A helical surface poses a mixed chemical problem. At this site on a four-helix bundle protein from Bacteroidota, possibly a single domain of it, hydrophobic side chains sit among lysines, arginines, amides and acidic groups. A binder must cover the nonpolar surface without stranding the polar groups beside it. Ours is an antibody Fv. All structures and outcomes here come from a structural model, so they are predictions that no experiment has checked.

Target sequence: MVTIKNFEDLAIWRMSREIVNQFYRDFRKCRDFGFRDQATRAGISIMNNISEGFCRGSDAEFRQFLDISKGSAGEVKNMYYIAEDQEYISGSEALLRRNKLQQLINSLSKFIKYLKSNNR

Starting antibody: VH: QVQLVESGGGVVQPGRSLRLSCAASGFNIEDYSMHWVRQAPGKGLEWVAIIKTDFNSKYYADSVKGRFTISRDNSKNTLHLQMNSLRAEDTAIYYCAREDNYDENNYFDLYMGVWGQGTTVTVSS VL: QSVLTQPPSVSEAPRQRVTISCSGSSSNIFDDNANWYQQFPGKAPKLLIYYNNKRPSGVSDRFSGSKSGTSASLAISGLQSEDEAYYYCAATDFIILQVVFGGGTKLTVL

Predicted starting complex, target first:
């Protein structure tokens, strides 16, 4: 990474942290434990893969972990459709959450593209 | 009648603190990402900080990181900039600005459509 | 050094066309959208162009923007004396979410 020393400085990491915190708030009182367990693992996977990929020794490895993070973000976005349909969250809140997940997915894609062009 | 009015500027010695305020009218400050931008005398624009609408996430220019804190008080419709450990190079006009980007899919398209007239901070011994 | 490079000044005769360039040094700064601001002496900046080529309401169609790769341009046609101002390009570093301004270009109408 050219100028970045810590993964905490990455916008994608900070965005993912905010999304995960909101996810825990949205489902703190949810009694569908199977749903909550799966969504929690997917949500945590977003952040973990960003930080783990950053700590790897190459941009190629970092891109691989960011790709996994992007997949996990898609999984959480999908789960906000399920949460809406089961009425665990309101339709308006679910839409806002899915839009934030889409912003993160787009940002991860942009970062992956950036790492490809910096592979000199 | 969308308007931003900055206040709290003044003359201070290096190492001191100063708190800037920006009063918003015609809109709810909590609905928009808000920026601080400064301009040293005879120099260009320098971006300072943003507070985002989502989760009140805060980002700073490297020149101020660790010394300045952006915040807002939604009940008073006011944006703030707490400036600690001030240096001579912090001397500038400080502008408050509202981001007008409503594209929810573009987290990084940060453009400022509404500006205040600025408040002057002078740091000298 | 400045991450966005603009010429320090440009000049042109009235009713002619002038172009102000903005070059980014890094793809993480300029992979996103370019914005342009106009500033008259003693006044606050004003948003002139956003999202590379879009104009806010109230901005004349004499102002146009374009972006190609890591370069952006502001064009002003039908040049008028009231266009004399400083013009700043801006972009976002999407890695750390910081806004970067160019050094500014002083436009003189001859």

H: and L: mark heavy- and light-chain residues, numbered sequentially along each chain, and residues without a prefix belong to the target. Each mutant is compared with the parent sequence, meaning the best design so far.

## Mutant 1: H:Y102E

H:Y102, in CDR-H3, has no lasting contact with the target. With glutamate there, predicted affinity falls. The new residue makes no contact either, so the interface offers no explanation, though the tyrosine may help shape the loop.

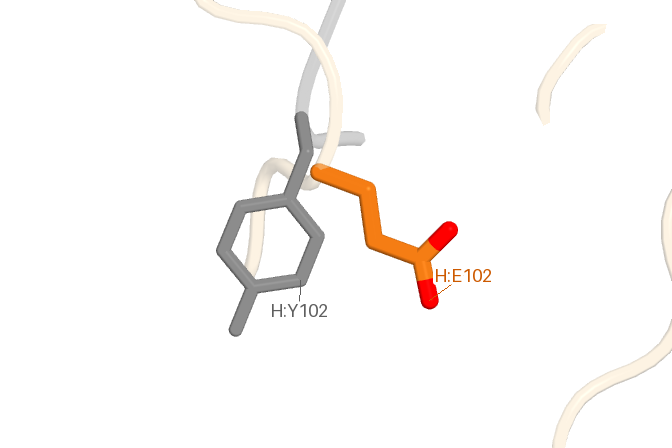
H:Y102E has no target residue near enough to draw; in the close-ups, old side chains are gray, new ones orange and target residues blue. In every panel, a dashed line is a polar contact in that particular model; the text goes by what most predictions agree on, which may be fewer bonds.

## Mutant 2: L:F94L

In CDR-L3, L:F94 rests against K110 and Y114. The mutation is predicted to be damaging. Leucine leaves both partners and only grazes A11, while H:Y107 loses Q103. A flat ring probably covers the lysine's methylenes and the tyrosine better than a smaller, branched side chain can.

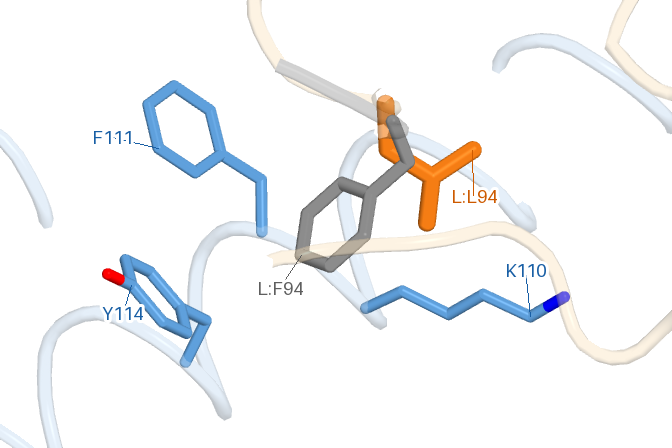
L:F94L with target residues K110, F111 and Y114.

## Mutant 3: L:D32N/L:I96G/L:L97V

L:D32 in CDR-L1 has no steady partner, while in CDR-L3 L:I96 leans on I4 and L:L97 brushes A11. Predicted affinity falls. The antibody adopts a different pose, with L:G96 skimming D9, A11 and R14, L:V97 against D9, and L:N32 unengaged. Glycine may loosen the loop as well as giving up I4, but the mutations cannot be judged separately.

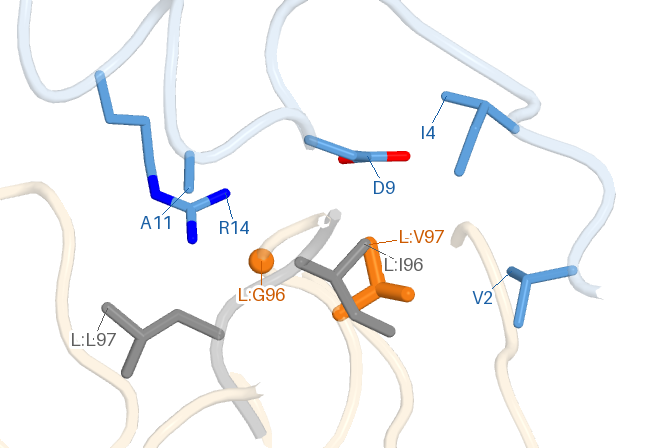
L:I96G and L:L97V with target residues V2, I4, D9, A11 and R14.

## Mutant 4: H:N56S/H:E104L/L:I96T

H:N56 in CDR-H2 is unengaged, H:E104 in CDR-H3 lightly touches N99 and Q103, and L:I96 contacts I4. This combination is predicted to be damaging. L:T96 keeps I4 and adds a backbone hydrogen bond to R14, but neither new heavy-chain residue engages the target. H:K65 gains a salt bridge with D9, whereas H:K58 loses its backbone bond to R14 and L:D31 its salt bridge with K113. The losses may outweigh the gains, though no single mutation can be blamed.

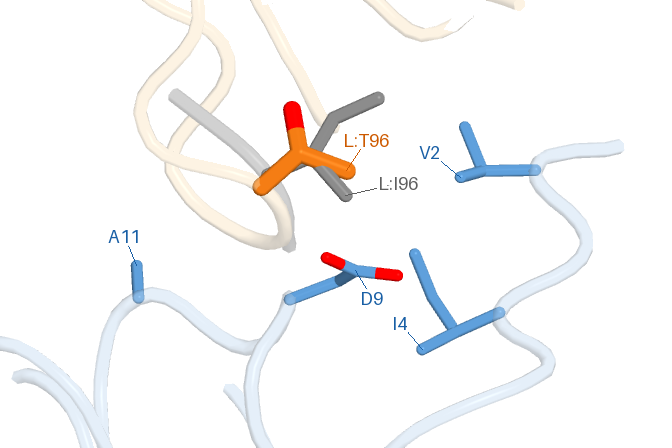
L:I96T with target residues V2, I4, D9 and A11.

## Mutant 5: H:N105L/H:Y107F/L:I96T

In CDR-H3, H:N105 only brushes Q102, Q103 and N106, and H:Y107 lies against M15 and Q103. L:I96 again starts on I4. Predicted affinity rises, and this mutant becomes the parent sequence.

H:L105 settles against N99 and Q102 and makes a backbone hydrogen bond to N106. H:F107 retains M15, and L:T96 touches both I4 and D9. Leucine plausibly fits against the carbon portions of the amide side chains, but the credit belongs to the set, especially as L:I96T also appeared in mutant 4.

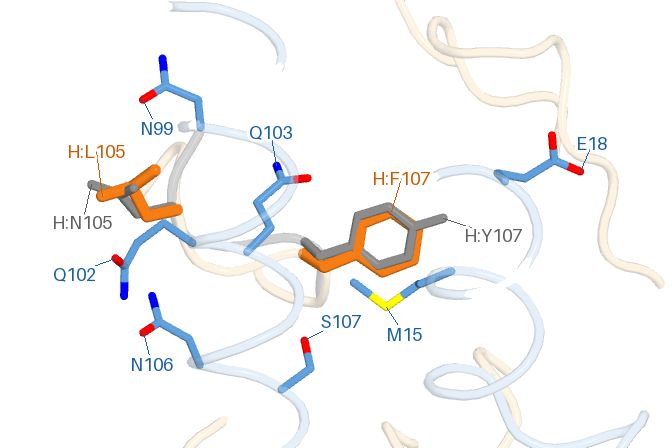
H:N105L and H:Y107F with target residues M15, E18, N99, Q102, Q103, N106 and S107.

## Mutant 6: H:L105K

H:L105 holds N99 and Q102, with its backbone bonded to N106. On changing it to lysine, predicted affinity falls sharply. The packing and hydrogen bond disappear, leaving faint contact with Q103 and N106. A flexible, charged side chain probably prefers water to this uncharged patch, which suggests that compact nonpolar bulk matters here.

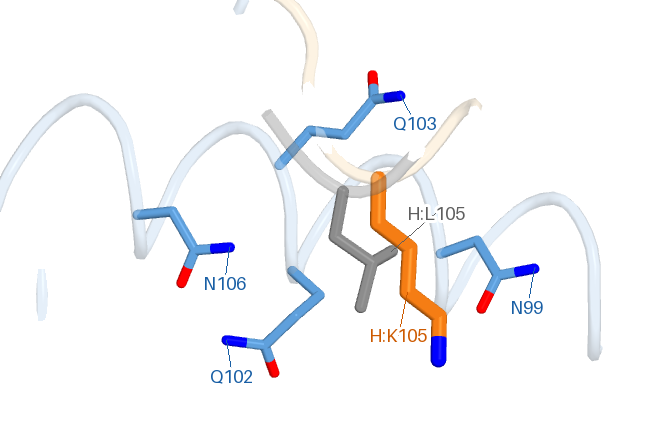
H:L105K with target residues N99, Q102, Q103 and N106.

## Mutant 7: H:F55A/L:S27D/L:F94L

H:F55 in CDR-H2 covers E18 and Q22, L:S27 in CDR-L1 touches Y114, and L:F94 meets K110 and Y114. The set is predicted to be severely damaging. H:A55 reaches nothing, L:D27 merely grazes V2, and L:L94 keeps only K110. Packing is lost in both chains, which may explain the large drop, although only L:F94L has been seen to hurt alone.

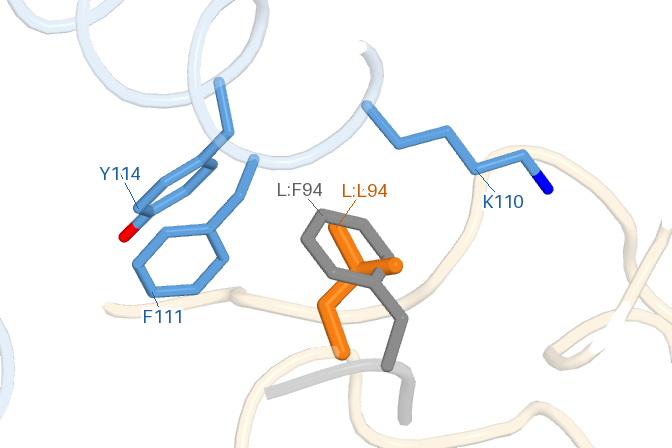
L:F94L with target residues K110, F111 and Y114.

## Mutant 8: H:F55L/H:F107S/H:F108Y

These phenylalanines contact E18 and Q22 (H:F55), M15 (H:F107) and A11 (H:F108, in CDR-H3). Predicted affinity falls steeply. H:L55 just reaches R25, H:S107 only skims M15 and its surroundings, and H:Y108 leaves A11 for N106 and K110. Uncovering the nonpolar M15 and A11 is a plausible cost, but its share is unknown.

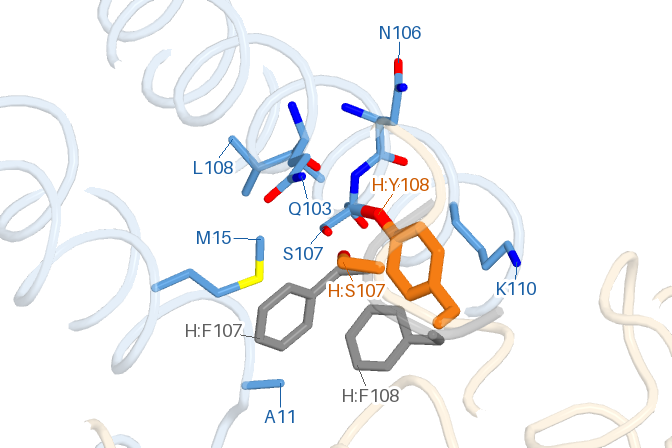
H:F108Y and H:F107S with target residues A11, M15, Q103, N106, S107, L108 and K110.

## Mutant 9: H:F107Y/L:F30G/L:F94I

H:F107 sits on M15, L:F30 in CDR-L1 on K113, and L:F94 on K110 and Y114. The mutations are predicted to be tolerated, with no clear gain, so the parent sequence stays. H:Y107 keeps M15, L:G30 makes no contact, and L:I94 trades Y114 for F111. Either ring appears able to cover M15, although a neutral total can hide opposing effects.

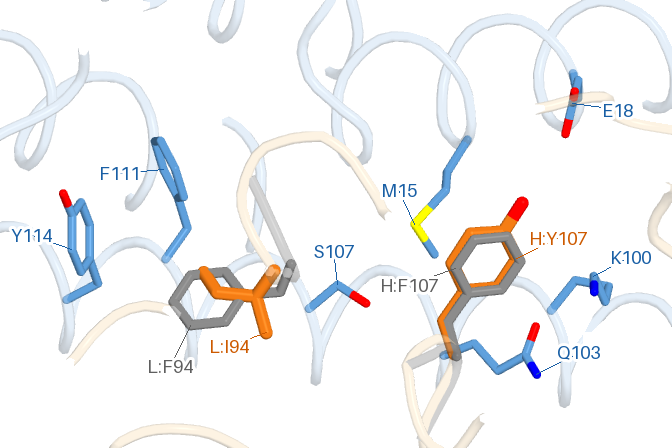
L:F94I and H:F107Y with target residues M15, E18, K100, Q103, S107, F111 and Y114.

## Mutant 10: H:S57E

In the current parent sequence, H:S57 of CDR-H2 has only marginal contact with E18. Glutamate is predicted to be advantageous and is carried forward.

H:E57 lies along E18 and forms a salt bridge with K100, as H:D54 loses its own. Nearby, H:F55 gains I19, R97 and K100. An acid beside E18 might seem unfavorable, but the longer side chain reaches a compensating charge and apparently lets the loop seat more closely.

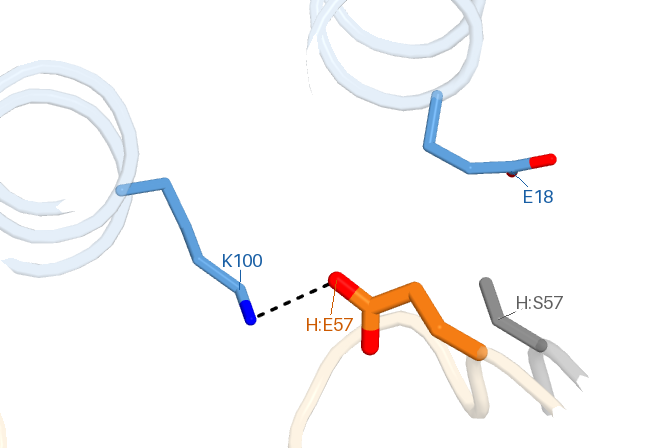
H:S57E with target residues E18 and K100.

## Mutant 11: H:F55L

H:F55 now contacts E18, I19, Q22, R97 and K100. With leucine, predicted affinity is about unchanged, and the parent sequence is kept. H:L55 retains all these partners except R97, which forms a salt bridge with H:D54. Nonpolar bulk seems sufficient in this background, although the same leucine made little contact in mutant 8, which lacked H:E57.

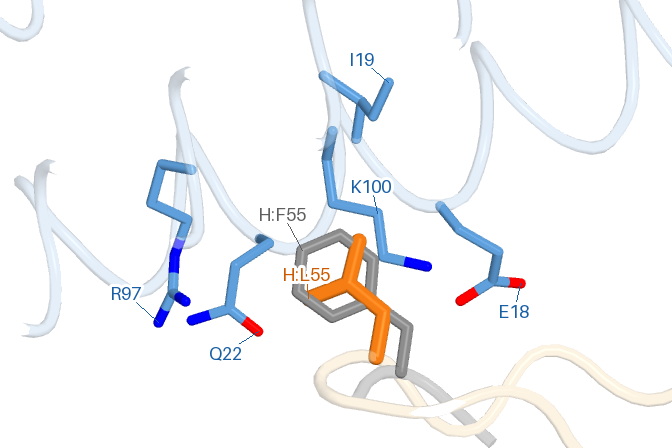
H:F55L with target residues E18, I19, Q22, R97 and K100.

## Mutant 12: H:Y111A

H:Y111 in CDR-H3 has no persistent target contact. Alanine is predicted to be tolerated but brings no advantage and is not kept. It also touches nothing on the target. Compare mutant 1: an absence of contacts does not tell us whether a residue can be replaced.

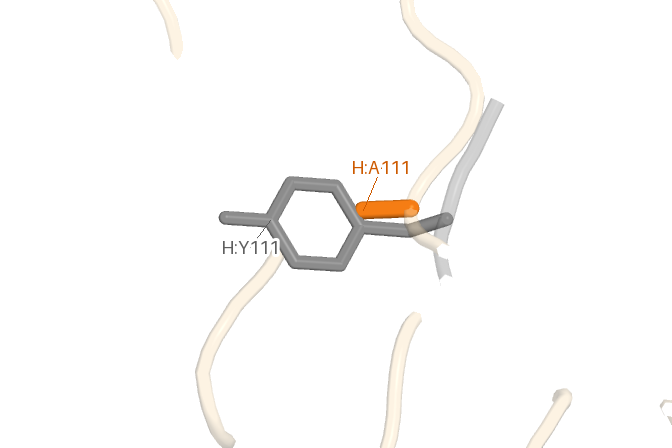
H:Y111A, with no target residue near enough to draw.

## Mutant 13: L:D31S

L:D31 in CDR-L1 forms a salt bridge with K113. Predicted affinity holds roughly level with serine, and the parent sequence stands. The bridge is gone, L:S26 and L:S27 lose Y114, and L:S26 loses its hydrogen bond to N118. H:D54 regains its bridge with K100, which may compensate, or these CDR-L1 contacts may simply be worth little in competition with water.

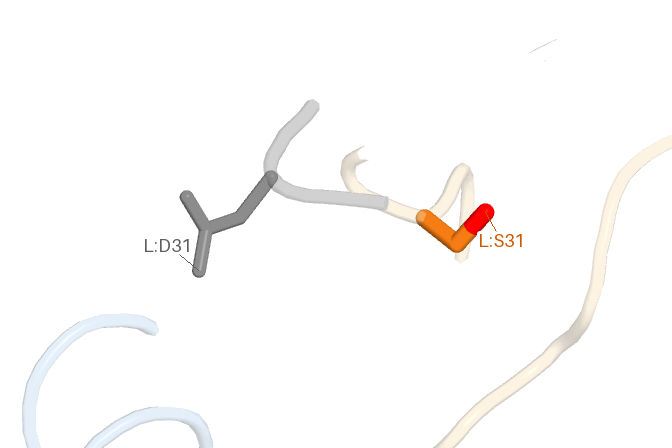
L:D31S with the old binder laid onto the new pose and no target residue near enough to draw.

## Mutant 14: H:F108Y

H:F108 fits against A11, S107 and K110. Adding a hydroxyl is predicted to be severely damaging. H:Y108 keeps S107 and K110 and even hydrogen-bonds to S107, but it loses A11, as in mutant 8. The space probably cannot take the hydroxyl without displacing the ring, and the new bond does not appear to repay that cost.

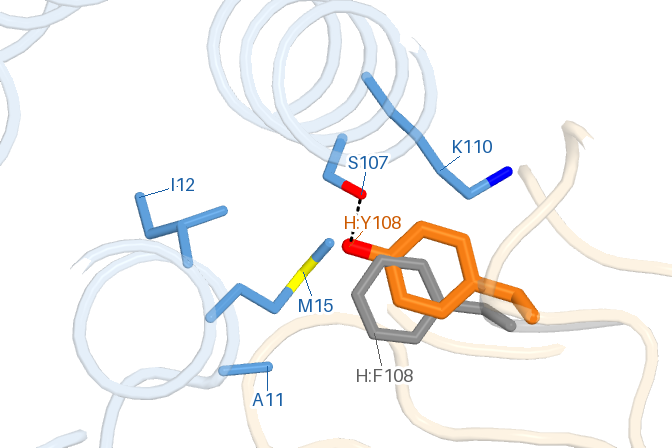
H:F108Y with target residues A11, I12, M15, S107 and K110.

## Mutant 15: L:F94I

L:F94 lies against K110, F111 and Y114. With isoleucine as the only change, predicted affinity falls. L:I94 keeps the same partners, but L:T96 loses I4 and D9 and L:S26 loses Y114, while H:D109 gains a salt bridge with K110. The ring may position its neighbors as well as covering the target. In mutant 9, the accompanying mutations or the different parent may have masked this cost.

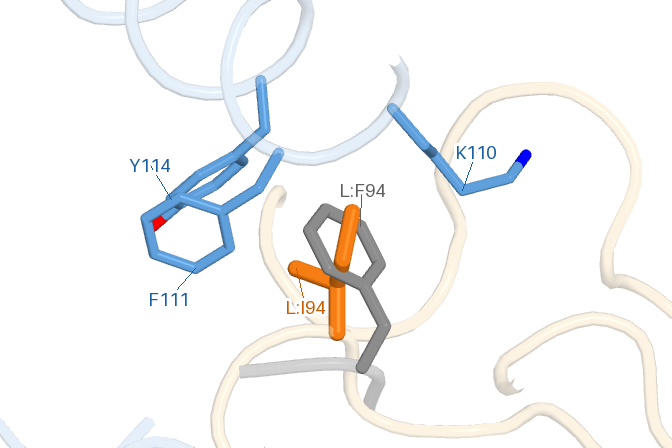
L:F94I with target residues K110, F111 and Y114.

## What the target asks of a binder

The best design is mutant 10, which carries H:S57E/H:N105L/H:Y107F/L:I96T. Its predicted affinity is far above that of the start, and its interface is modelled with confidence.

Final antibody: VH: QVQLVESGGGVVQPGRSLRLSCAASGFNIEDYSMHWVRQAPGKGLEWVAIIKTDFNEKYYADSVKGRFTISRDNSKNTLHLQMNSLRAEDTAIYYCAREDNYDELNFFDLYMGVWGQGTTVTVSS VL: QSVLTQPPSVSEAPRQRVTISCSGSSSNIFDDNANWYQQFPGKAPKLLIYYNNKRPSGVSDRFSGSKSGTSASLAISGLQSEDEAYYYCAATDFITLQVVFGGGTKLTVL

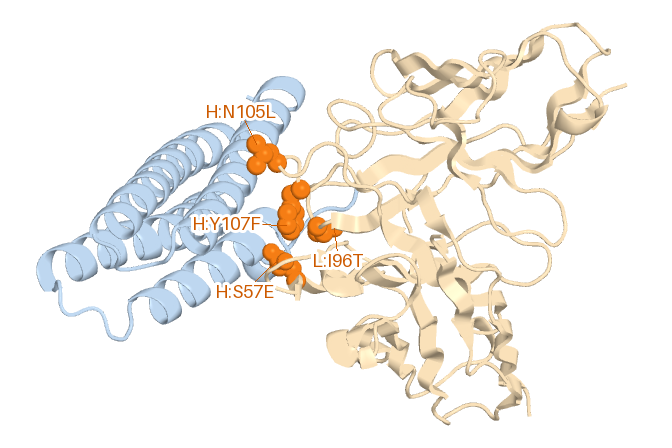
The final complex, with the target pale blue, the binder pale orange and the side chains that differ from the start as orange spheres.

The predictions favor nonpolar side chains closely fitted to a partly polar surface. That means phenylalanine at H:108 against A11, S107 and K110, phenylalanine at L:94 against K110, F111 and Y114, and leucine at H:105 against N99 and Q102. H:55 accepts phenylalanine or leucine alongside H:E57, and an aromatic ring at H:107 appears to suit M15. L:I95, against I4, F111 and Y114, and H:Y59, against A11 and R14, also contribute contacts but were never varied.

Among charges, the predictions favor glutamate at H:57 for K100, while the bridge from L:D31 to K113 appears dispensable. They argue against a hydroxyl on H:108, lysine at H:105, leucine or isoleucine at L:94, and glutamate at H:102, even though that position makes no steady contact with the target.